Minibinder variants against an acyl carrier protein

The target was the acyl carrier protein of a Pseudomonadota bacterium.

Target sequence: MTVKPTESDLRQLIAGVVNREIGLLTPETSLQDALCIDSIDVLRLLAAAEQRYGIHIADEEMVELRCYGDLLGLLGIRTPEPVS

Starting binder sequence: SMSPKLRRAMRELEKAYKTAKRPESSPEEIREAIKDLAMALMMFILELIRKGKNEKARERLGKLLDELMENRDDPKAAIEILEAILEVLEEVNQ

Predicted starting complex, target first:
Amino acid sequence: MTVKPTESDLRQLIAGVVNREIGLLTPETSLQDALCIDSIDVLRLLAAAEQRYGIHIADEEMVELRCYGDLLGLLGIRTPEPVS
Amino acid sequence: SMSPKLRRAMRELEKAYKTAKRPESSPEEIREAIKDLAMALMMFILELIRKGKNEKARERLGKLLDELMENRDDPKAAIEILEAILEVLEEVNQ
């Protein structure tokens, strides 16, 4: 059974993979720098997201991903829209 | 037979090695070649992670990749790291 990708759940996933509390993430935040992790940990995070959310991320998208906003977009996570 | 991602990583490694060894190469040419290799290596490491294979090798490659990026402006250091990467890739290929 897979989990719906939400920003709250994604933050829990990141904290678990990096094994520490994470600070404020903005769409411009570099994943590698902000999380103080090496390149293989970024790849581990992305592979873990694939399994948790039941999705497939293309290789080119995975290796080109740099910022938190890129990850949000790749997972289809959006900010709440105003009630219309 | 060799996976396409490993074959690409080997080609990019050869290119980066030759570029770093040439006295006429600019720092920008060396950085670009190292960047191309880094992308190919990350794709190969991801393939190993997804398959759950070669755990020690992919950890070694990840550390070597980070060292390479830290030393990309020092051609002598970069050459030594490139040689270490080749050894690991040859080991995985066997």

Every structure and effect on binding described here came from computation, not from experiment.

In this binder, R50Q+R58K was predicted to reduce binding. Arg50, on binder helix 2, had formed salt bridges with target Glu50 and Asp59 and a hydrogen bond to the backbone of target Ile57. Arg58, on helix 3, had only grazed target Ile40. The variant could not be placed reliably on the target. Glutamine's lack of charge was a plausible cause, though the two replacements were not separated.

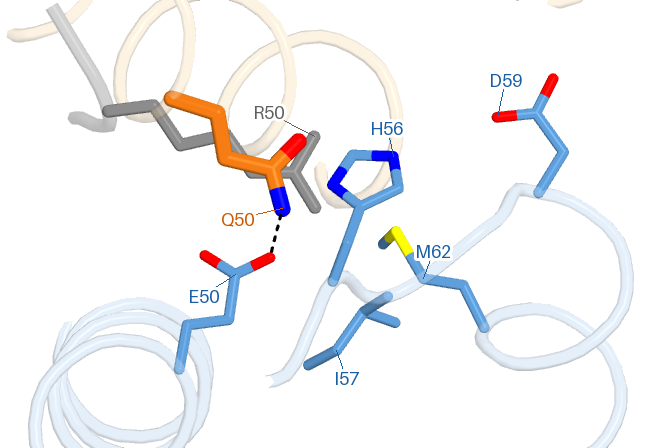
R50Q, with the old side chain in gray, the new one in orange, and target Glu50, His56, Ile57, Asp59 and Met62 in blue. Here and below, any dashes link polar atoms that lie close in one sampled model; the discussion ignores those that don't recur across predictions.

R50W+D66T seemed, in the prediction, to hurt binding badly. Asp66, on binder helix 3, had hydrogen-bonded to target Ser39 while lying against the like-charged target Asp38. No dependable bound arrangement emerged. Tryptophan put a bulky neutral ring where two target carboxylates had been engaged, and threonine may have disturbed the bond to Ser39.

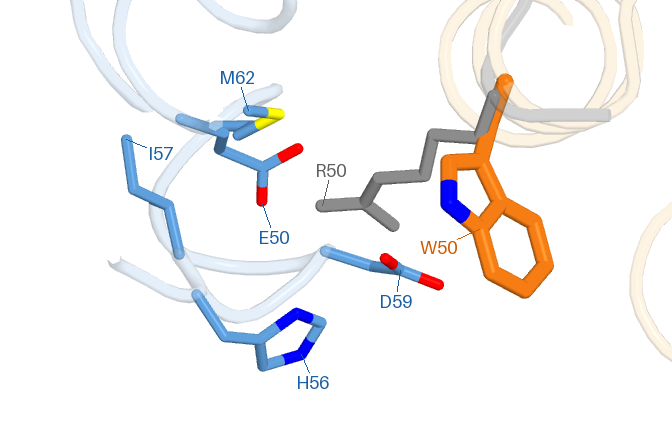
R50W overlaid on the parent's pose, near target Glu50, Ile57 and Asp59.

The expected effect of R50P+L65R+D66P on affinity was strongly detrimental. Besides the polar contacts at positions 50 and 66, the binder gave up Leu65, which had brushed target Ser39. The variant's contacts were uncertain, but proline lacks a backbone amide hydrogen and could have distorted both of the main interface helices.

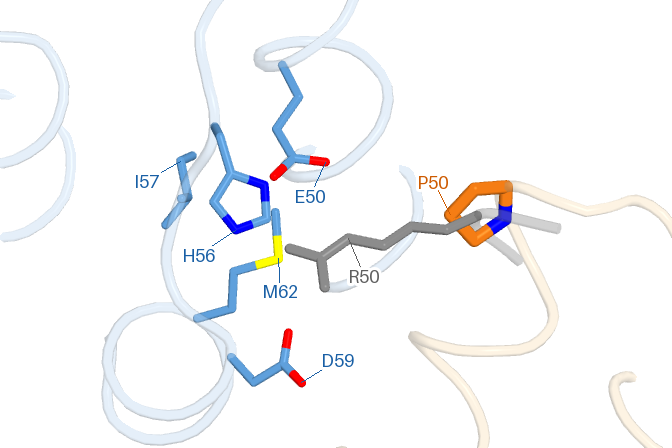
R50P superimposed on the parent's pose, with target Glu50, His56, Ile57 and Asp59.

The R50M+D66E variant was predicted to bind far less avidly than the parent sequence, and it had no well-defined position on the target. Methionine keeps much of arginine's length but cannot supply its salt bridges or donate its hydrogen bond. Glutamate keeps the charge at binder position 66, though its longer reach might have suited target Ser39 and Asp38 less well.

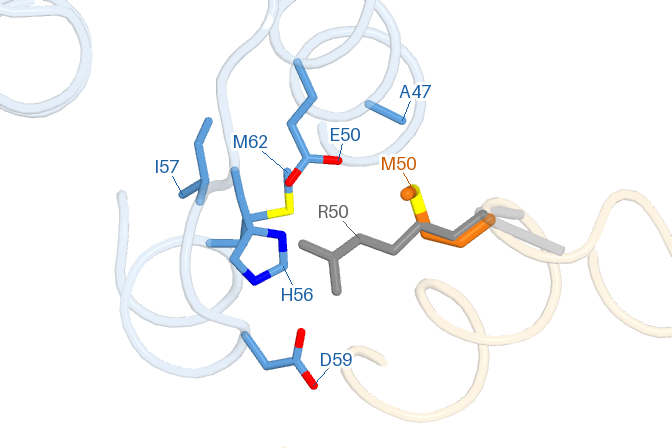
R50M laid onto the parent's pose, among target Ala47, Glu50, Ile57 and Asp59.

When the binder took on M42E+L46P, the computed result was a large loss of binding. On helix 2, Met42 had rested against target Leu43, and Leu46 against target Met62. The new contacts could not be established. A charge facing a hydrophobic surface and a proline within the helix were both credible causes.

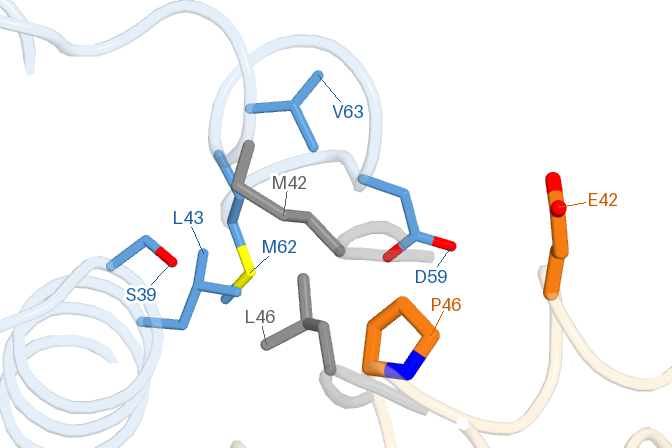
M42E and L46P beside target Ser39, Leu43, Met62 and Val63.

In the starting binder, R58Q+M69I boosted predicted binding, and this variant became the parent sequence. Where binder Arg58 had hardly reached target Ile40, Gln58 hydrogen-bonded to target Arg44, and binder Ile49 gained packing against that same arginine. A neutral amide was probably a better neighbor for Arg44 than another positive charge. Binder position 69 had no lasting target contact before or after, but a contribution from it could not be excluded.

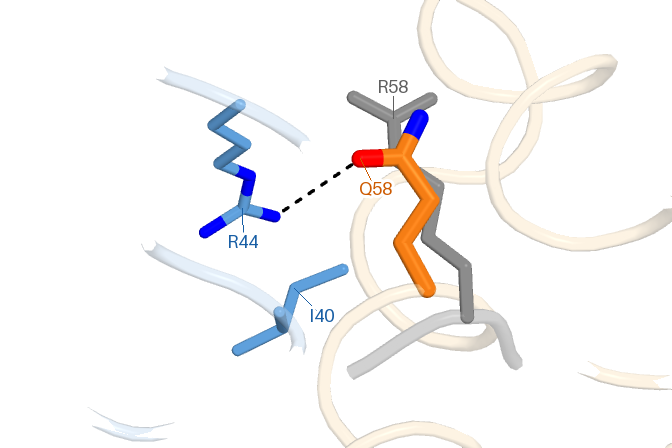
R58Q with target Ile40 and Arg44.

M42F+D66H appeared to hurt modelled binding. Binder Met42 had lain against target Leu43 and Val63, whereas Phe42 met Ser39 and Leu43. Binder Asp66 had hydrogen-bonded to both the backbone and the side chain of target Ser39, and His66 held no stable contact. Losing those bonds may have outweighed any relief of repulsion from target Asp38, although the altered packing could also have been responsible.

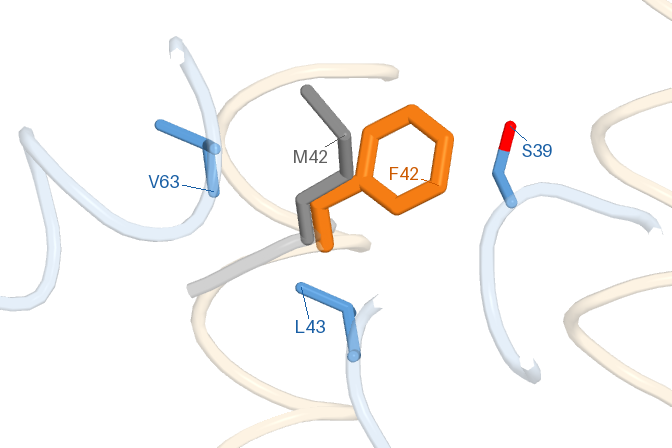
M42F with target Ser39, Leu43 and Val63.

For I49V, the computed effect on affinity was detrimental. Ile49, on binder helix 2, had spanned target Ile40, Leu43 and Arg44, while valine reached only Arg44. Binder Met42 also lost its contact with target Leu43. Being one carbon shorter, valine apparently covered too little of the hydrophobic patch in this parent sequence.

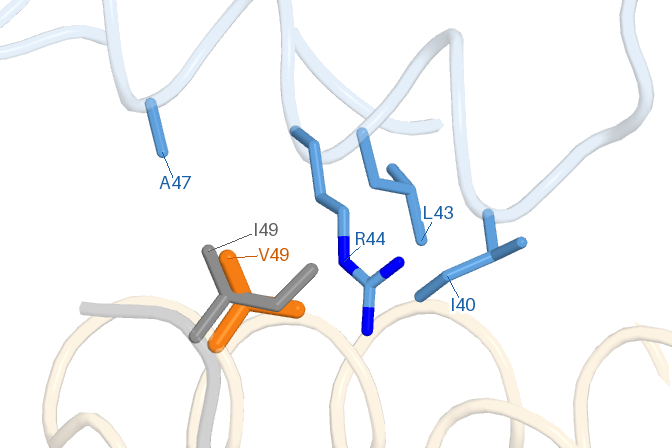
I49V facing target Ile40, Leu43, Arg44 and Ala47.

The I49N+R50M+Q58M variant was expected to bind much less avidly than the parent sequence, and its placement was unreliable. It put a polar amide where binder Ile49 had packed, removed the charge of Arg50, and took away the Gln58 amide that had bonded to target Arg44. Any of these mismatches could have contributed.

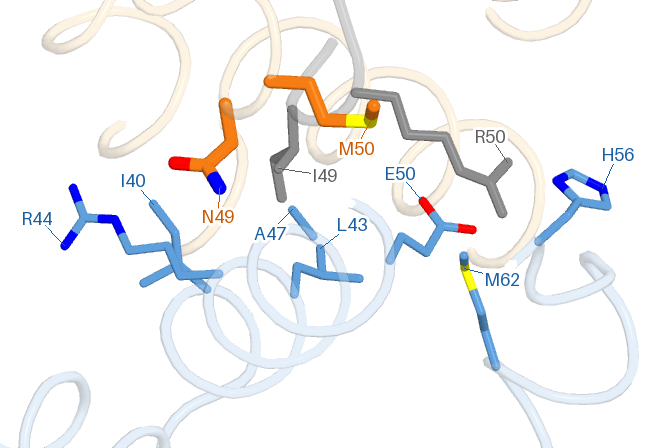
I49N and R50M with target Ile40, Leu43, Arg44 and Glu50.

Giving the binder R50D+Q58I led to a large predicted loss of binding, with no trustworthy model of the complex. Aspartate at position 50 would be expected to repel target Glu50 and Asp59, the former partners of the arginine. Isoleucine at position 58 had no side-chain group to accept a hydrogen bond from target Arg44.

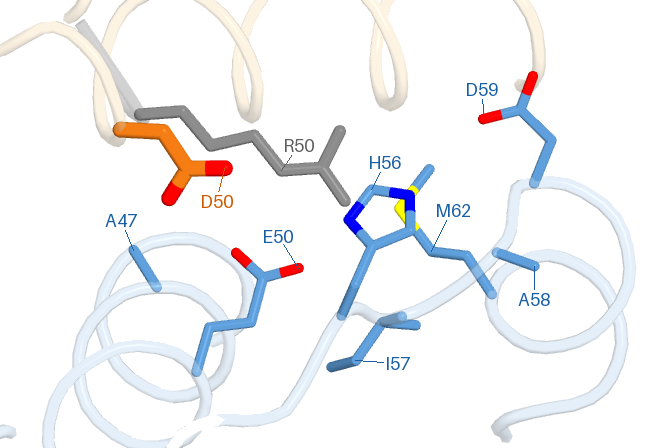
R50D near target Glu50, His56, Ile57 and Asp59.

In this binder, L46I+I49Y sharply reduced computed binding. Leu46 had sat against target Leu43 and Met62, one helical turn from Ile49 and its contacts with target Ile40, Leu43 and Arg44. The variant's bound geometry was unresolved. Branching closer to the backbone at position 46, or a large ring at 49, may have spoiled a close fit.

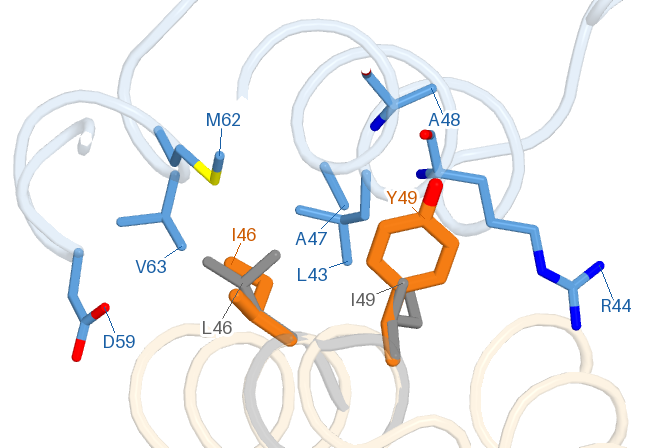
L46I and I49Y overlaid on the parent's pose, with target Leu43, Arg44, Ala47 and Met62.

L46E+R50D seemed very damaging to predicted binding, and again the new contacts were uncertain. One carboxylate replaced the binder leucine that had covered target Leu43 and Met62, and another replaced the arginine paired with target Glu50 and Asp59. The cost of burying a charge and repulsion from the acidic surface were both plausible.

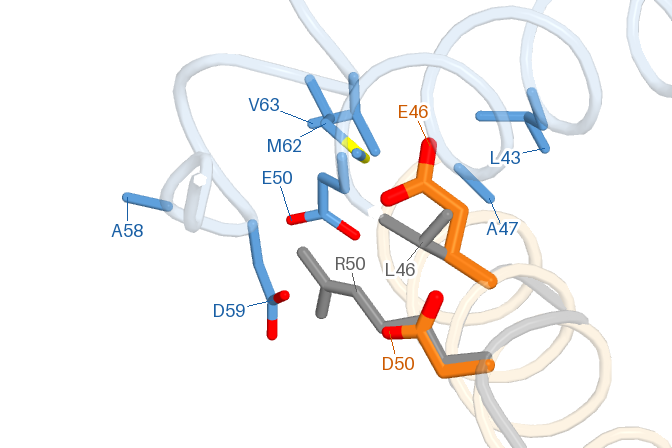
L46E and R50D laid onto the parent's pose, near target Leu43, Glu50, Asp59 and Met62.

The modelled effect of M39A+N54H+K56E on affinity was beneficial, and all three replacements were carried forward. Met39, on binder helix 2, had touched target Val63 in the starting design but had no persistent contact in the parent sequence, and Ala39 just brushed Val63. Binder positions 54, in a loop, and 56, on helix 3, made no stable contact in either form. Binder Met42 gained packing against target Met62, which may have helped, but the contacts did not reveal which replacement mattered.

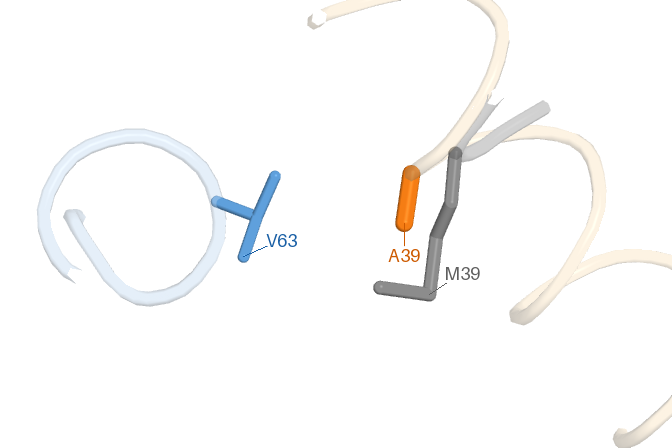
M39A beside target Val63.

The D66K variant was predicted to bind less avidly than the parent sequence. Lysine removed the like-charge pairing with target Asp38 but formed no salt bridge in return, and the hydrogen bonds to target Ser39 disappeared. Packing shifted too: binder Met42, Ile45 and Leu46 picked up target Ser39, Ile40 and Asp59, respectively, while binder Met42 and Met43 left target Met62. As with His66 earlier, the result suggested that bonding to Ser39 was worth more than removing the nearby repulsion.

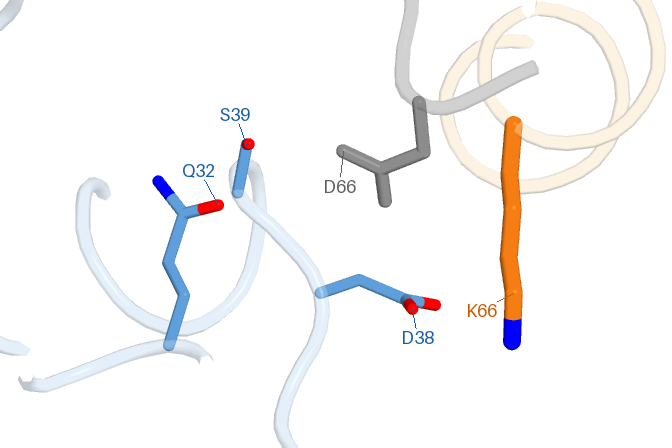
D66K with target Gln32, Asp38 and Ser39.

When the binder took on M43A, the result was an improvement in computed binding, and the replacement joined the parent sequence. Met43, on helix 2, had pressed against target Asp59, Met62 and Val63, whereas alanine only skimmed Asp59 and Met62. Binder Arg50 also lost its salt bridge to target Asp59. These lost contacts did not explain the gain, although a smaller side chain might have eased crowding.

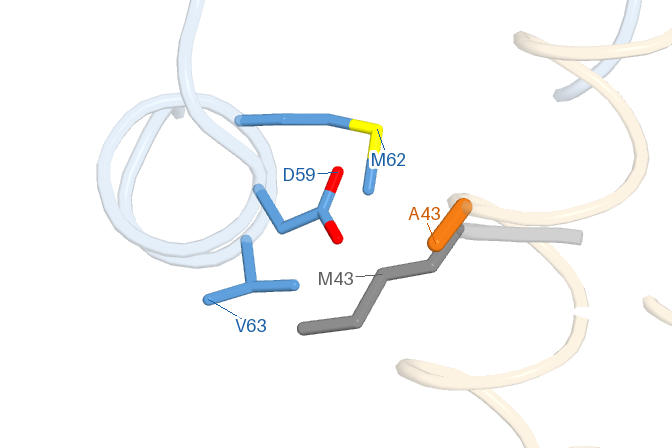
M43A facing target Asp59, Met62 and Val63.

In this binder, L46V+R50Y+E59D lowered predicted binding. Val46 kept leucine's contacts with target Leu43 and Met62 but not with Ala47. Tyr50 lay against target Ala47 and Gln51 and hydrogen-bonded to Glu50 and the Ala47 backbone, in place of arginine's salt bridge to Glu50 and bond to Ile57. Binder Asp59 preserved the bridge that Glu59 had made to target Arg44. Elsewhere, binder Arg8 replaced Lys5 as the partner of target Asp59, and binder Lys35 engaged target Val63 and Glu64. The new contacts apparently failed to make up for those lost, though no single replacement could be blamed.

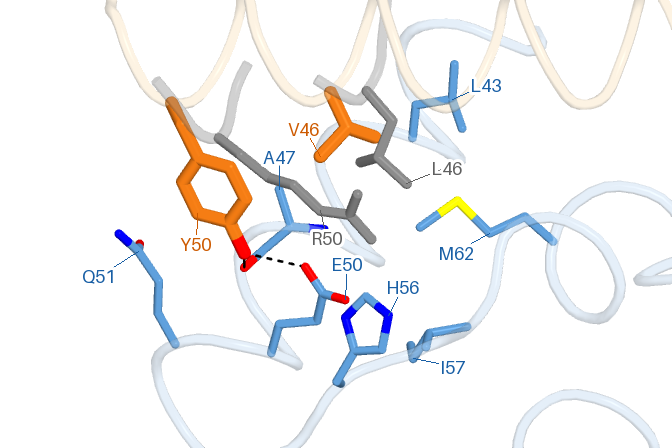
L46V and R50Y with target Leu43, Ala47, Glu50, Gln51 and Met62.

I49V, tried again in the newer parent sequence, seemed not to matter for modelled binding and was not kept. Binder Ile49 had contacted target Ile40, Leu43, Arg44 and Ala47. Valine once more retained only Arg44, and binder Met42 again lost target Leu43. The cost of valine thus appeared to depend on the surrounding sequence, for reasons the contacts did not show.

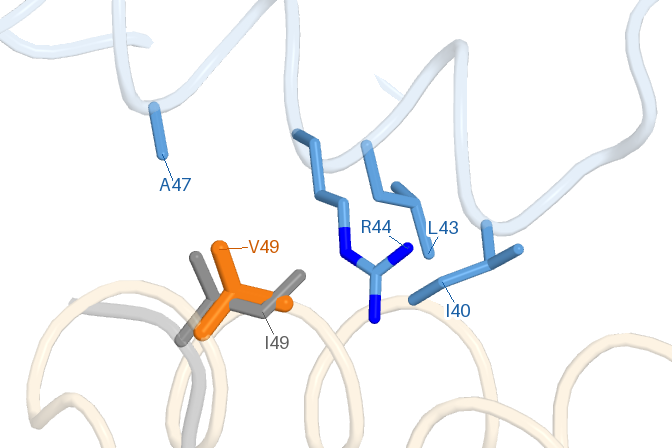
I49V among target Ile40, Leu43, Arg44 and Ala47.

The best design carried M39A+M43A+N54H+K56E+R58Q+M69I. It was predicted to bind far better than the starting binder, and its interface was modelled with confidence.

Final binder sequence: SMSPKLRRAMRELEKAYKTAKRPESSPEEIREAIKDLAAALMAFILELIRKGKHEEAQERLGKLLDELIENRDDPKAAIEILEAILEVLEEVNQ

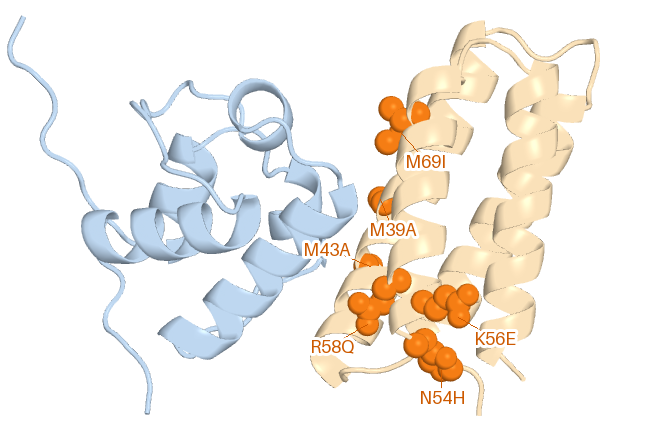
The whole final complex, with the target in pale blue, the binder in pale orange, and side chains that differ from the start as orange spheres.

The predictions favored a hydrophobic face on binder helix 2, made of Met42, Ile45, Leu46 and Ile49, centered on target Leu43 and extending to Ile40, Ala47 and Met62. Isoleucine was the safer choice at position 49, since valine at best matched it. Beside this face, alanine was preferred to methionine at position 43, while alanine at 39 was supported only as part of a group.

The favored polar contacts flanked that face. Binder Arg50 paired with target Glu50 and the Ile57 backbone, and its bridge to target Asp59 proved dispensable. Every variant without Arg50 fared worse, although each also carried other replacements. Binder Lys5 paired with target Asp59, binder Glu59 with target Arg44, and binder Asp66 hydrogen-bonded to target Ser39 despite the neighboring Asp38. Glutamine at binder position 58 came with a gain, but its bond to Arg44 was not among the final contacts.

The predictions argued against trading Asp66 for lysine merely to complement the target's charge. On the weaker evidence of combined replacements, they also disfavored prolines in the interface helices, acidic side chains at binder positions 42, 46 and 50, and a polar or bulky aromatic residue at 49.